Student: What is the target, and where does the binder sit?

Tutor: It is the conjugative transfer protein MobI(A/C) from Comamonas jiangduensis, possibly just one domain. The site spans a helix, several strands and neighbouring loops. All structures here are computed, as is every verdict on binding; nothing is measured.

Student: The target sequence is: MLYHDRSSLLADLALRASTATSQLESILTLPYKQRGDFQEEVESSEFTKVINQLLEYEKCIIRLKAEALCTEYRNQLEEHYLENPHENKTFLYCHVRTKLNNVSIFWFKQRVIPKHKLKTDTSQSAFTQYIRKGTSDKYDLKFASRESVEVKALISYYEEKFAELRSRLTVIGKIKRSIAKTNKA

The starting antibody Fv, numbered sequentially along each chain, is: VH: EVQLVESGGALVQPGRSLRLSCAASGFTFSDYIMHWVRQAPGKGLEWVSGIKSDGSTAGYADSVKGRFTISRDNAKNSLYLQVNSLRAEDTALYYCVKRDPFIMPDPDDDGGGVYWGQGTLVTVSS VL: DIVMTQFPLSLPVTPGEPASISCRSSQSLSDGDNPVLLDWYLQKPGQSPQLLIYLVSNRASGVPDRFSGSGSGTDFTLKISRVEAEDVGVYYCMQSRVGYTFGQGTRLEIK

A model of the two together, with the target as the first chain:
């Protein structure tokens, strides 16, 4: 059976884990000699493998949420400019970058290189200027200080949501590093 | 795949009204701004109107303000244009348009897009 | 309102030769080092318009690299390095800095 609903999948996993834990706790209330042969030869690598898979699943969920939020922000900007066609448009956007086991959520400014600085006479070239976040899970919103009140509010709203997602990614990273240390023989 | 199919164009007399429709599929219609763009026979393109994703606010070209009303029904994935008090200069092929924001750094994605229907022809002639 | 003016309005070209289409806006589309909201569309005979170039110089997906765009301020150019038969149609520039305004179109034809 395929799980199409995240809450349904997680509920099933939680129930199975709770049941198994309750069974083990019952055994642990017995005197040592009465615990029987419940002890199984399950290597810690099997436990670690399961935990790593669950962490990857959560990273995928976070990525899906972050990508949806980036799309929502872009659409909200376009709606703002439909109502305010004479307002100078911002080119501050958000982006989800994914590379092997790494999900990152960035703000950037889309810019162009002035004609007199180009090596050719053929174009003004657009380029991406990523905004520095540093080591924090949340951006300093100074990069948006010159935007209109409405655009600053949009950026602030979405950055609060991104900061929460980055915090969860940070925790996942810490767990994965801790697991890797326990696998050193 | 994004698909936009317009309908409702007809031959009508000046002063009459029509309701143009656009059936949308292949994307989450309720997430996006939608537009109407028209093209008079043998002439260029003219933006007519746009509407927010929830239908709450609309924009209009000066040439149609007060006569045209854009609307949408997100439950039916449909965009509408009520065209009233039609004039000869409103004769055109009317396109339903989905315009995505352009984002340069999207890896492995197209940098946004603009999707057009086939158009529905409105002819205003006595 | 920003008026977009294209020239030439008709452009007969010999296959394999270059083509150049100009677009001029009634006021500057530039805003410092922000992107310039100037796009190019191609409408092939009997078809709906299709996006060709966005933000002055960026090719849309599937557009051959023989198409290039350039310009700033009020003057913009679309170039085709070697015209092919499939390039026949009407080319439009469009600005989206203030509302949405199209140029009147340039009809590219094969001689």
């Amino acid at each position: 059976m395929l799980y199409h609903d995240r809450s349904s999948l997680l509920a099933d996993l939680a129930l199975r884990a709770s049941t198994a834990t309750s069974q083990l706790e019952s055994i642990l209330t017995l005197p040592y000699k009465q615990r029987g042969d419940f002890q199984e030869e399950v290597e810690s690598s099997e436990f670690t493998k399961v935990i790593n898979q669950l962490l990857e699943y959560e990273k995928c969920i976070i990525r899906l949420k972050a990508e949806a939020l980036c799309t929502e922000y872009r659409n909200q900007l376009e709606e703002h400019y439909l109502e305010n066609p004479h307002e100078n448009k911002t080119f501050l956007y958000c982006h989800v970058r994914t590379k092997l086991n790494n999900v990152s959520i960035f703000w950037f400014k889309q810019r162009v290189i002035p004609k007199h600085k180009l090596k050719t006479d053929t174009s003004q070239s657009a380029f991406t200027q990523y905004i520095r976040k540093g080591t924090s899970d949340k951006y300093d919103l100074k990069f948006a200080s010159r935007e209109s009140v409405e655009v600053k509010a949009l950026i602030s709203y979405y950055e609060e949501k991104f900061a929460e997602l980055r915090s969860r990614l940070t925790v996942i990273g810490k767990i994965k590093r801790s697991i890797a240390k326990t696998n050193k023989a | 795949e994004v698909q936009l199919v317009e309908s409702g164009g007809a031959l009508v007399q000046p002063g009459r009204s029509l309701r143009l429709s656009c059936a949308a599929s292949g994307f989450t219609f309720s997430d996006y701004i939608m537009h109407w763009v028209r093209q008079a026979p043998g002439k260029g393109l003219e933006w007519v109107s746009g509407i927010k994703s929830d239908g709450s606010t609309a924009g209009y070209a000066d040439s149609v303000k007060g006569r045209f009303t854009i609307s949408r029904d997100n439950a039916k994935n449909s965009l509408y244009l009520q065209v009233n008090s039609l004039r000869a200069e409103d004769t055109a092929l009317y396109y339903c348009v989905k315009r995505d924001p352009f984002i340069m750094p999207d890896p492995d994605d197209d940098g946004g897009g603009v999707y057009w229907g086939q158009g529905t022809l409105v002819t205003v002639s006595s | 309102d920003i008026v977009m003016t294209q020239f030439p309005l008709s452009l007969p070209v010999t296959p394999g030769e270059p083509a150049s289409i100009s677009c001029r806006s009634s006021q500057s589309l530039s805003d410092g080092d922000n992107p310039v909201l100037l796009d190019w569309y191609l409408q092939k005979p009997g078809q709906s318009p299709q996006l060709l170039i966005y933000l002055v110089s960026n090719r849309a997906s599937g557009v051959p690299d023989r198409f290039s765009g350039s310009g700033s301020g009020t003057d913009f150019t679309l170039k085709i390095s070697r015209v092919e038969a499939e390039d026949v149609g009407v080319y439009y520039c469009m600005q989206s800095r203030v509302g949405y305004t199209f140029g009147q179109g340039t009809r590219l034809e094969i001689k």

Heavy S53 hydrogen-bonds to target E79, and heavy R99 forms a salt bridge with target E78. Does heavy S53E/R99K qualify as an improvement?

Tutor: It doesn't; predicted binding goes down, and no reliable pose emerges. Glutamate may be repelled by target E79, though the lysine could also be responsible.

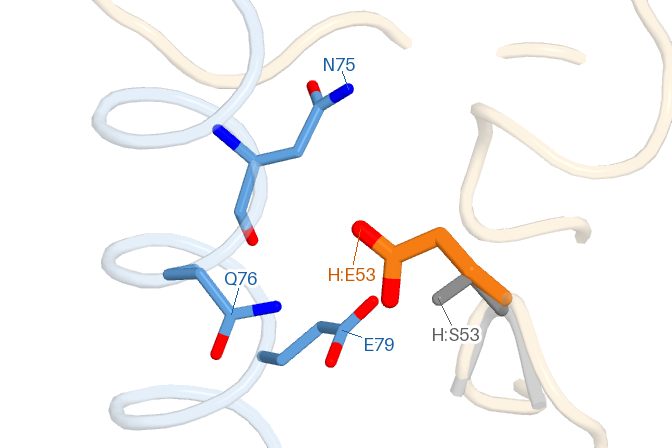
Heavy S53E laid onto the earlier pose near target N75, Q76 and E79, with the old side chain gray, the new orange and the target blue. Throughout, dashed lines are the polar contacts of just the one model drawn; the text goes by what most predictions agree on, which may be fewer bonds.

Student: Heavy K52, in CDR-H2, lies against target E79 and E83, forming a salt bridge with E83. Would K52H hold on more firmly?

Tutor: No, less firmly, the prediction says, and its placement is uncertain. Histidine is shorter and mostly neutral, so probably serves this acidic patch poorly.

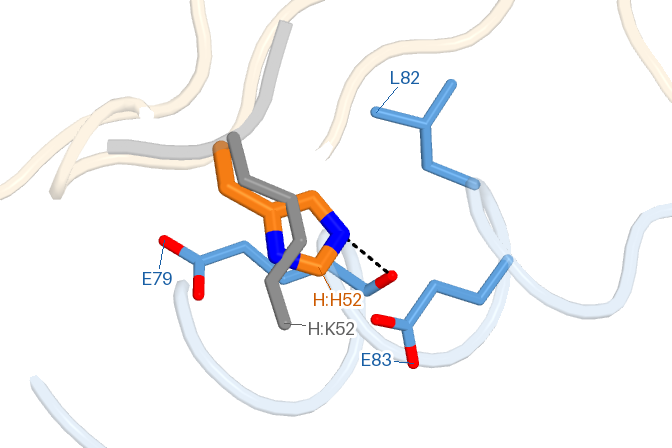
Heavy K52H with target E79, L82 and E83.

Student: Heavy P101 rests on target R74 and E78, and light V98 on target H86. True or false: heavy P101N/light V98Y weakens binding.

Tutor: False; it is predicted to bind about as well. The asparagine hydrogen-bonds to target R74's backbone, while the tyrosine keeps H86 and hydrogen-bonds to N88. Losing heavy R99's salt bridge and light P35's contact with target R111 may offset that.

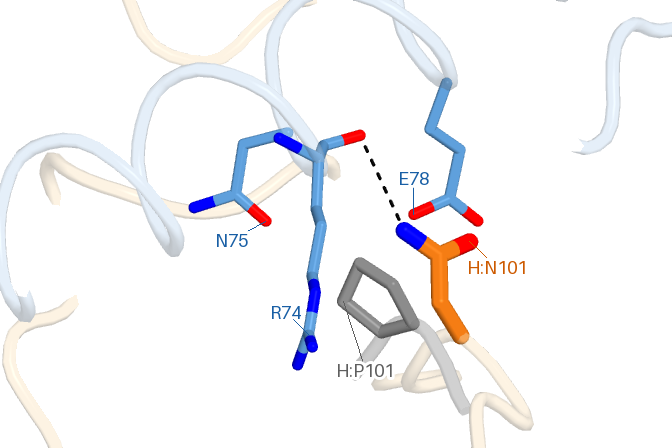
Heavy P101N with target R74, N75 and E78.

Student: Heavy T57 hydrogen-bonds to target E83, and light P35 nestles against target F91, Q110 and R111. Gain, loss or no change from heavy T57N/light P35L?

Tutor: A predicted loss, without a trustworthy pose. Proline's rigid ring may shape CDR-L1, but either change could be at fault.

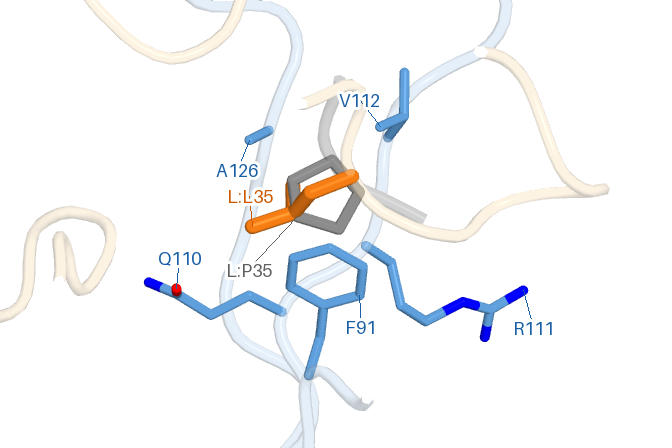
Light P35L with target F91, Q110, R111, V112 and A126.

Student: Heavy I33, in CDR-H1, presses against target E78 and E79. Does binding go down with I33V?

Tutor: No, computed binding goes up, and this becomes the working design. Valine touches the same glutamates, so the contacts don't explain the gain. Perhaps the smaller side chain fits the helix more comfortably.

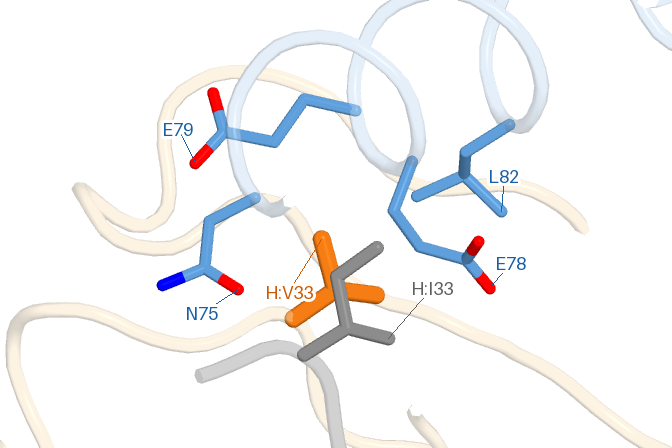
Heavy I33V with target N75, E78, E79 and L82.

Student: In this design heavy F102 lies on target R74 and Y93, while light V56 has no lasting contact. Does heavy F102L/light V56A count as an improvement?

Tutor: It does; predicted binding rises, and both carry forward. Neither new residue touches the target steadily, but heavy I103 takes over R74 and Y93, and heavy D106 settles against target H95. CDR-H3 may seat better, though neither change can be credited alone.

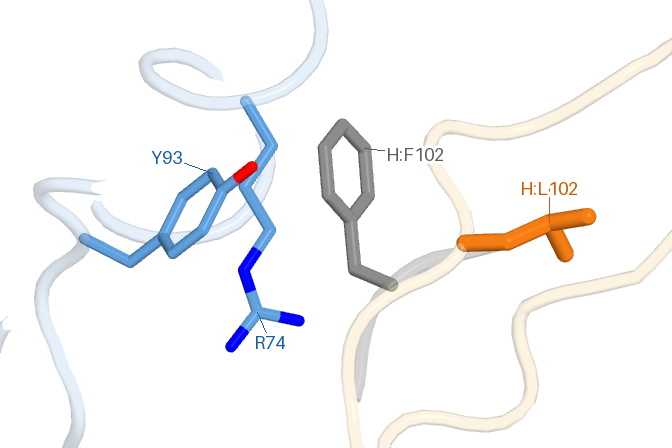
Heavy F102L with target R74 and Y93.

Student: Heavy D106 hydrogen-bonds to target H95, and light N58 grazes target Q124. Would heavy D106H/light N58L grip more firmly?

Tutor: No, about as firmly in the model, so the working design stands. The histidine makes no stable contact, and light D33 loses its backbone bond to target V112. New contacts, including the leucine against target A126, may compensate.

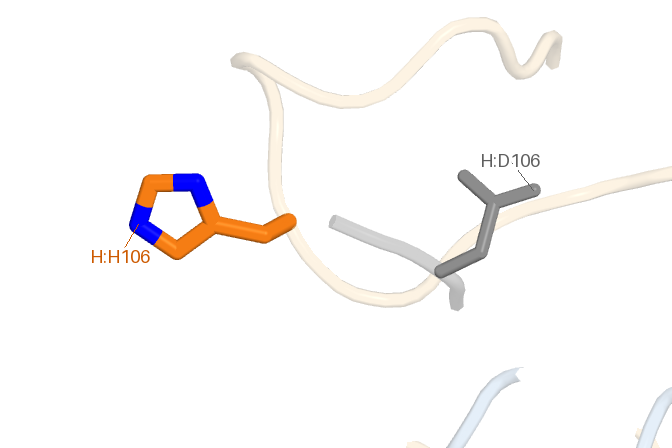
Heavy D106H, with the old binder laid onto the new pose and no target residue close enough to draw.

Student: Heavy Y32 leans on target N75, and heavy I51 just brushes target L82. True or false: heavy Y32R/I51L binds less well.

Tutor: False; expected binding is about the same. Both replacements keep those contacts. Elsewhere, light K79 gains a salt bridge with target D121 and light R97 a backbone hydrogen bond to K89, while light Y100 loses its bond to E78, possibly an even trade.

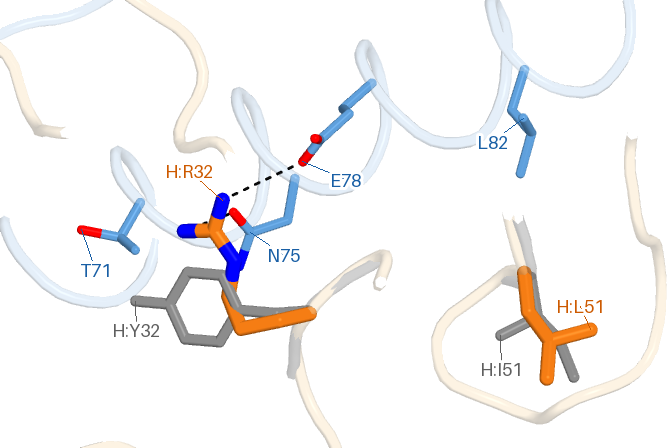
Heavy Y32R/I51L with target T71, N75, E78 and L82.

Student: Heavy T57 now simply rests on target E83, and light S57 skims target Q124 and S125. Gain, loss or no change from heavy T57I/light S57V?

Tutor: Essentially no predicted change. Isoleucine still meets E83, and valine lies against target S123. Neither hydroxyl seems essential.

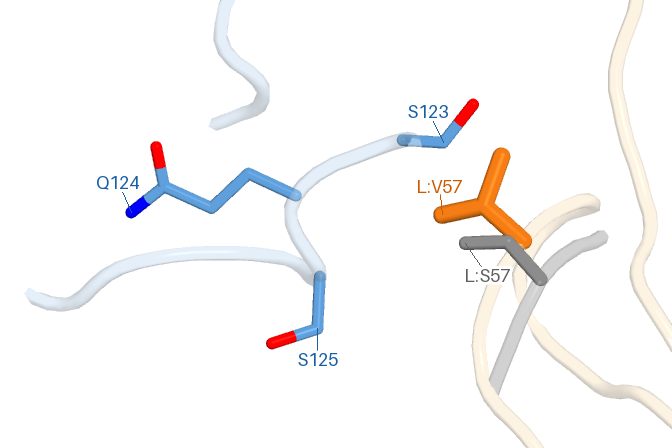
Light S57V with target S123, Q124 and S125.

Student: Back to heavy Y32, against target N75. Does binding drop with Y32R alone?

Tutor: No, it stays level in the prediction. Arginine hardly reaches N75, and light Y100 again loses target E78, while light S57 and R97 gain hydrogen bonds. The aromatic ring appears dispensable.

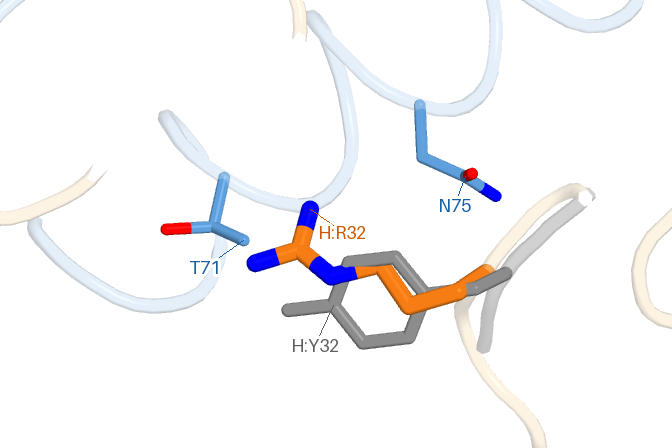
Heavy Y32R with target T71 and N75.

Student: Heavy S53 bonds to target E79 through both backbone and side chain. Does S53Y make the cut as an improvement?

Tutor: It doesn't; predicted binding falls sharply, with no dependable pose. Tyrosine and the earlier glutamate are both larger than serine, suggesting little room beside E79.

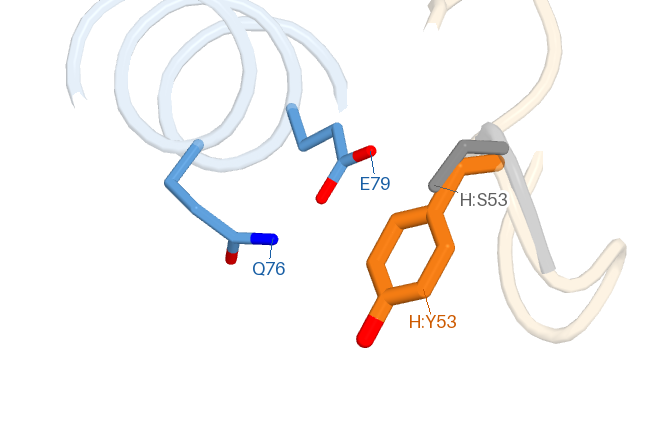
Heavy S53Y with target Q76 and E79.

Student: Light D33 has a salt bridge with target R111 and a backbone bond to V112, while light P35 sits on target F91 and Q110. Would light D33H/P35W hold more firmly?

Tutor: No, far less firmly, by computation. Tryptophan keeps F91 and Q110, but histidine loses both bonds and scarcely touches R111. The missing charge is a plausible cause, yet both variants replacing this proline fare worse, so it may matter too.

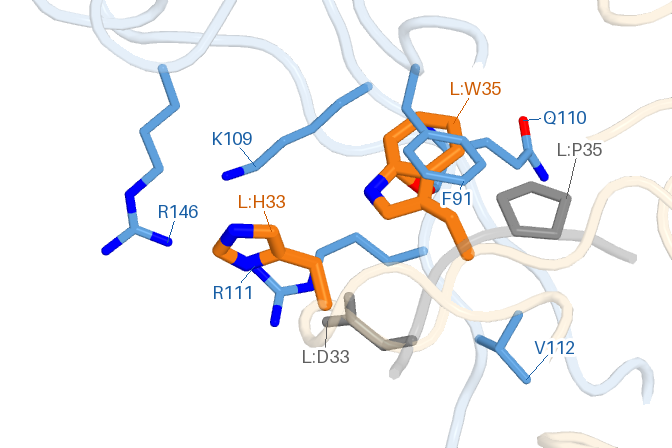
Light D33H/P35W with target F91, K109, Q110, R111, V112 and R146.

Student: Heavy D31's backbone hydrogen-bonds to target N75, and light G32 only grazes target V112. True or false: heavy D31S/light G32Y binds less well.

Tutor: False; it is predicted to bind better, and both changes join the working design. Serine keeps the backbone bond, and tyrosine spreads over target P114 and H116. Light D33 also reaches P114, and heavy D106 gains a salt bridge with target R97. The added aromatic surface probably helps, as might removing a negative charge near the acidic helix.

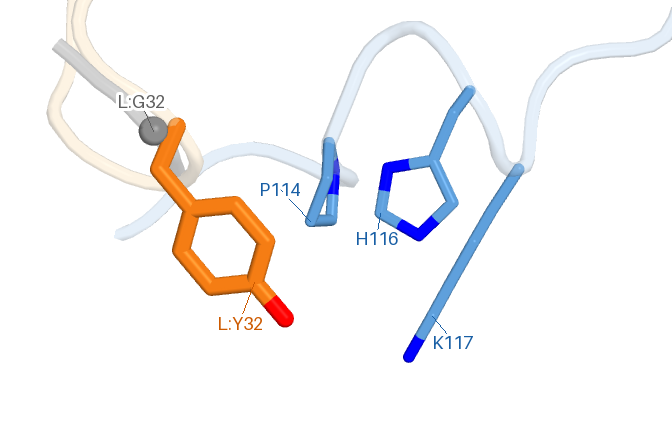
Light G32Y with target P114, H116 and K117.

Student: Light L37 lies against target K89 and F91, and light R97 lightly touches target P85, N88 and K89. Gain, loss or no change from light L37I/R97G?

Tutor: A large predicted loss. Isoleucine keeps both contacts and glycine stays marginal. Despite new hydrogen bonds elsewhere, heavy R99 ends up near the like-charged target K89, heavy I103 loses R74, and light D33 loses P114. Glycine's flexibility or isoleucine's branching may unsettle the loops.

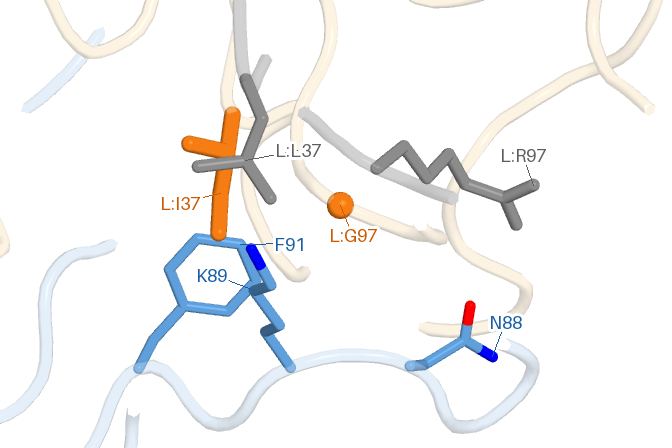
Light L37I/R97G with target N88, K89 and F91.

Student: Which design is best overall?

Tutor: The one with heavy D31S/I33V/F102L and light G32Y/V56A. It is predicted to bind far better than the start, with moderate confidence in its interface. Its sequence is: VH: EVQLVESGGALVQPGRSLRLSCAASGFTFSSYVMHWVRQAPGKGLEWVSGIKSDGSTAGYADSVKGRFTISRDNAKNSLYLQVNSLRAEDTALYYCVKRDPLIMPDPDDDGGGVYWGQGTLVTVSS VL: DIVMTQFPLSLPVTPGEPASISCRSSQSLSDYDNPVLLDWYLQKPGQSPQLLIYLASNRASGVPDRFSGSGSGTDFTLKISRVEAEDVGVYYCMQSRVGYTFGQGTRLEIK

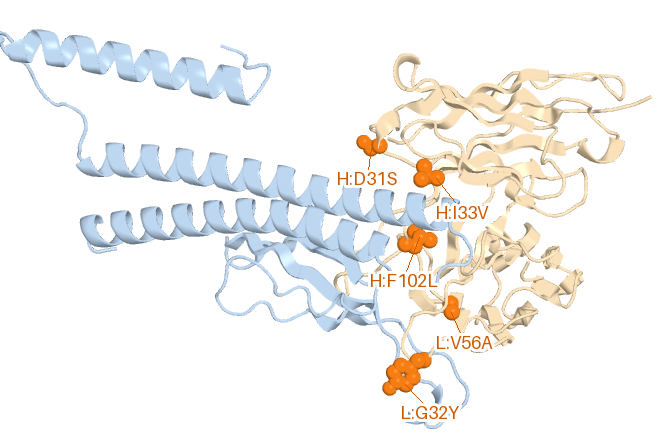
The final complex, with the target pale blue, the binder pale orange and the changed side chains as orange spheres.

Student: So what does this target want from a binder?

Tutor: Along its acidic helix, the predictions favor a compact valine at heavy 33, a small hydrogen-bonding serine at heavy 53 facing target E79, and a positive lysine at heavy 52 for E83.

Across the strands, the best design puts hydrophobic heavy I103 on target R74 and Y93, and heavy P105 on H95 and F108. Backbone bonds from heavy M104 reach target Q110 and T128.

In CDR-L1, the predictions favor an aromatic at light 32 over target P114 and H116, an acid at light 33 for K109 and R111, and proline at light 35 against F91, although the evidence comes from paired changes.

They argue against bulk at heavy 53, histidine at heavy 52, and the light D33H/P35W and L37I/R97G combinations. Heavy 32 and light 57 look more tolerant, and extra contacts alone do not guarantee a predicted gain.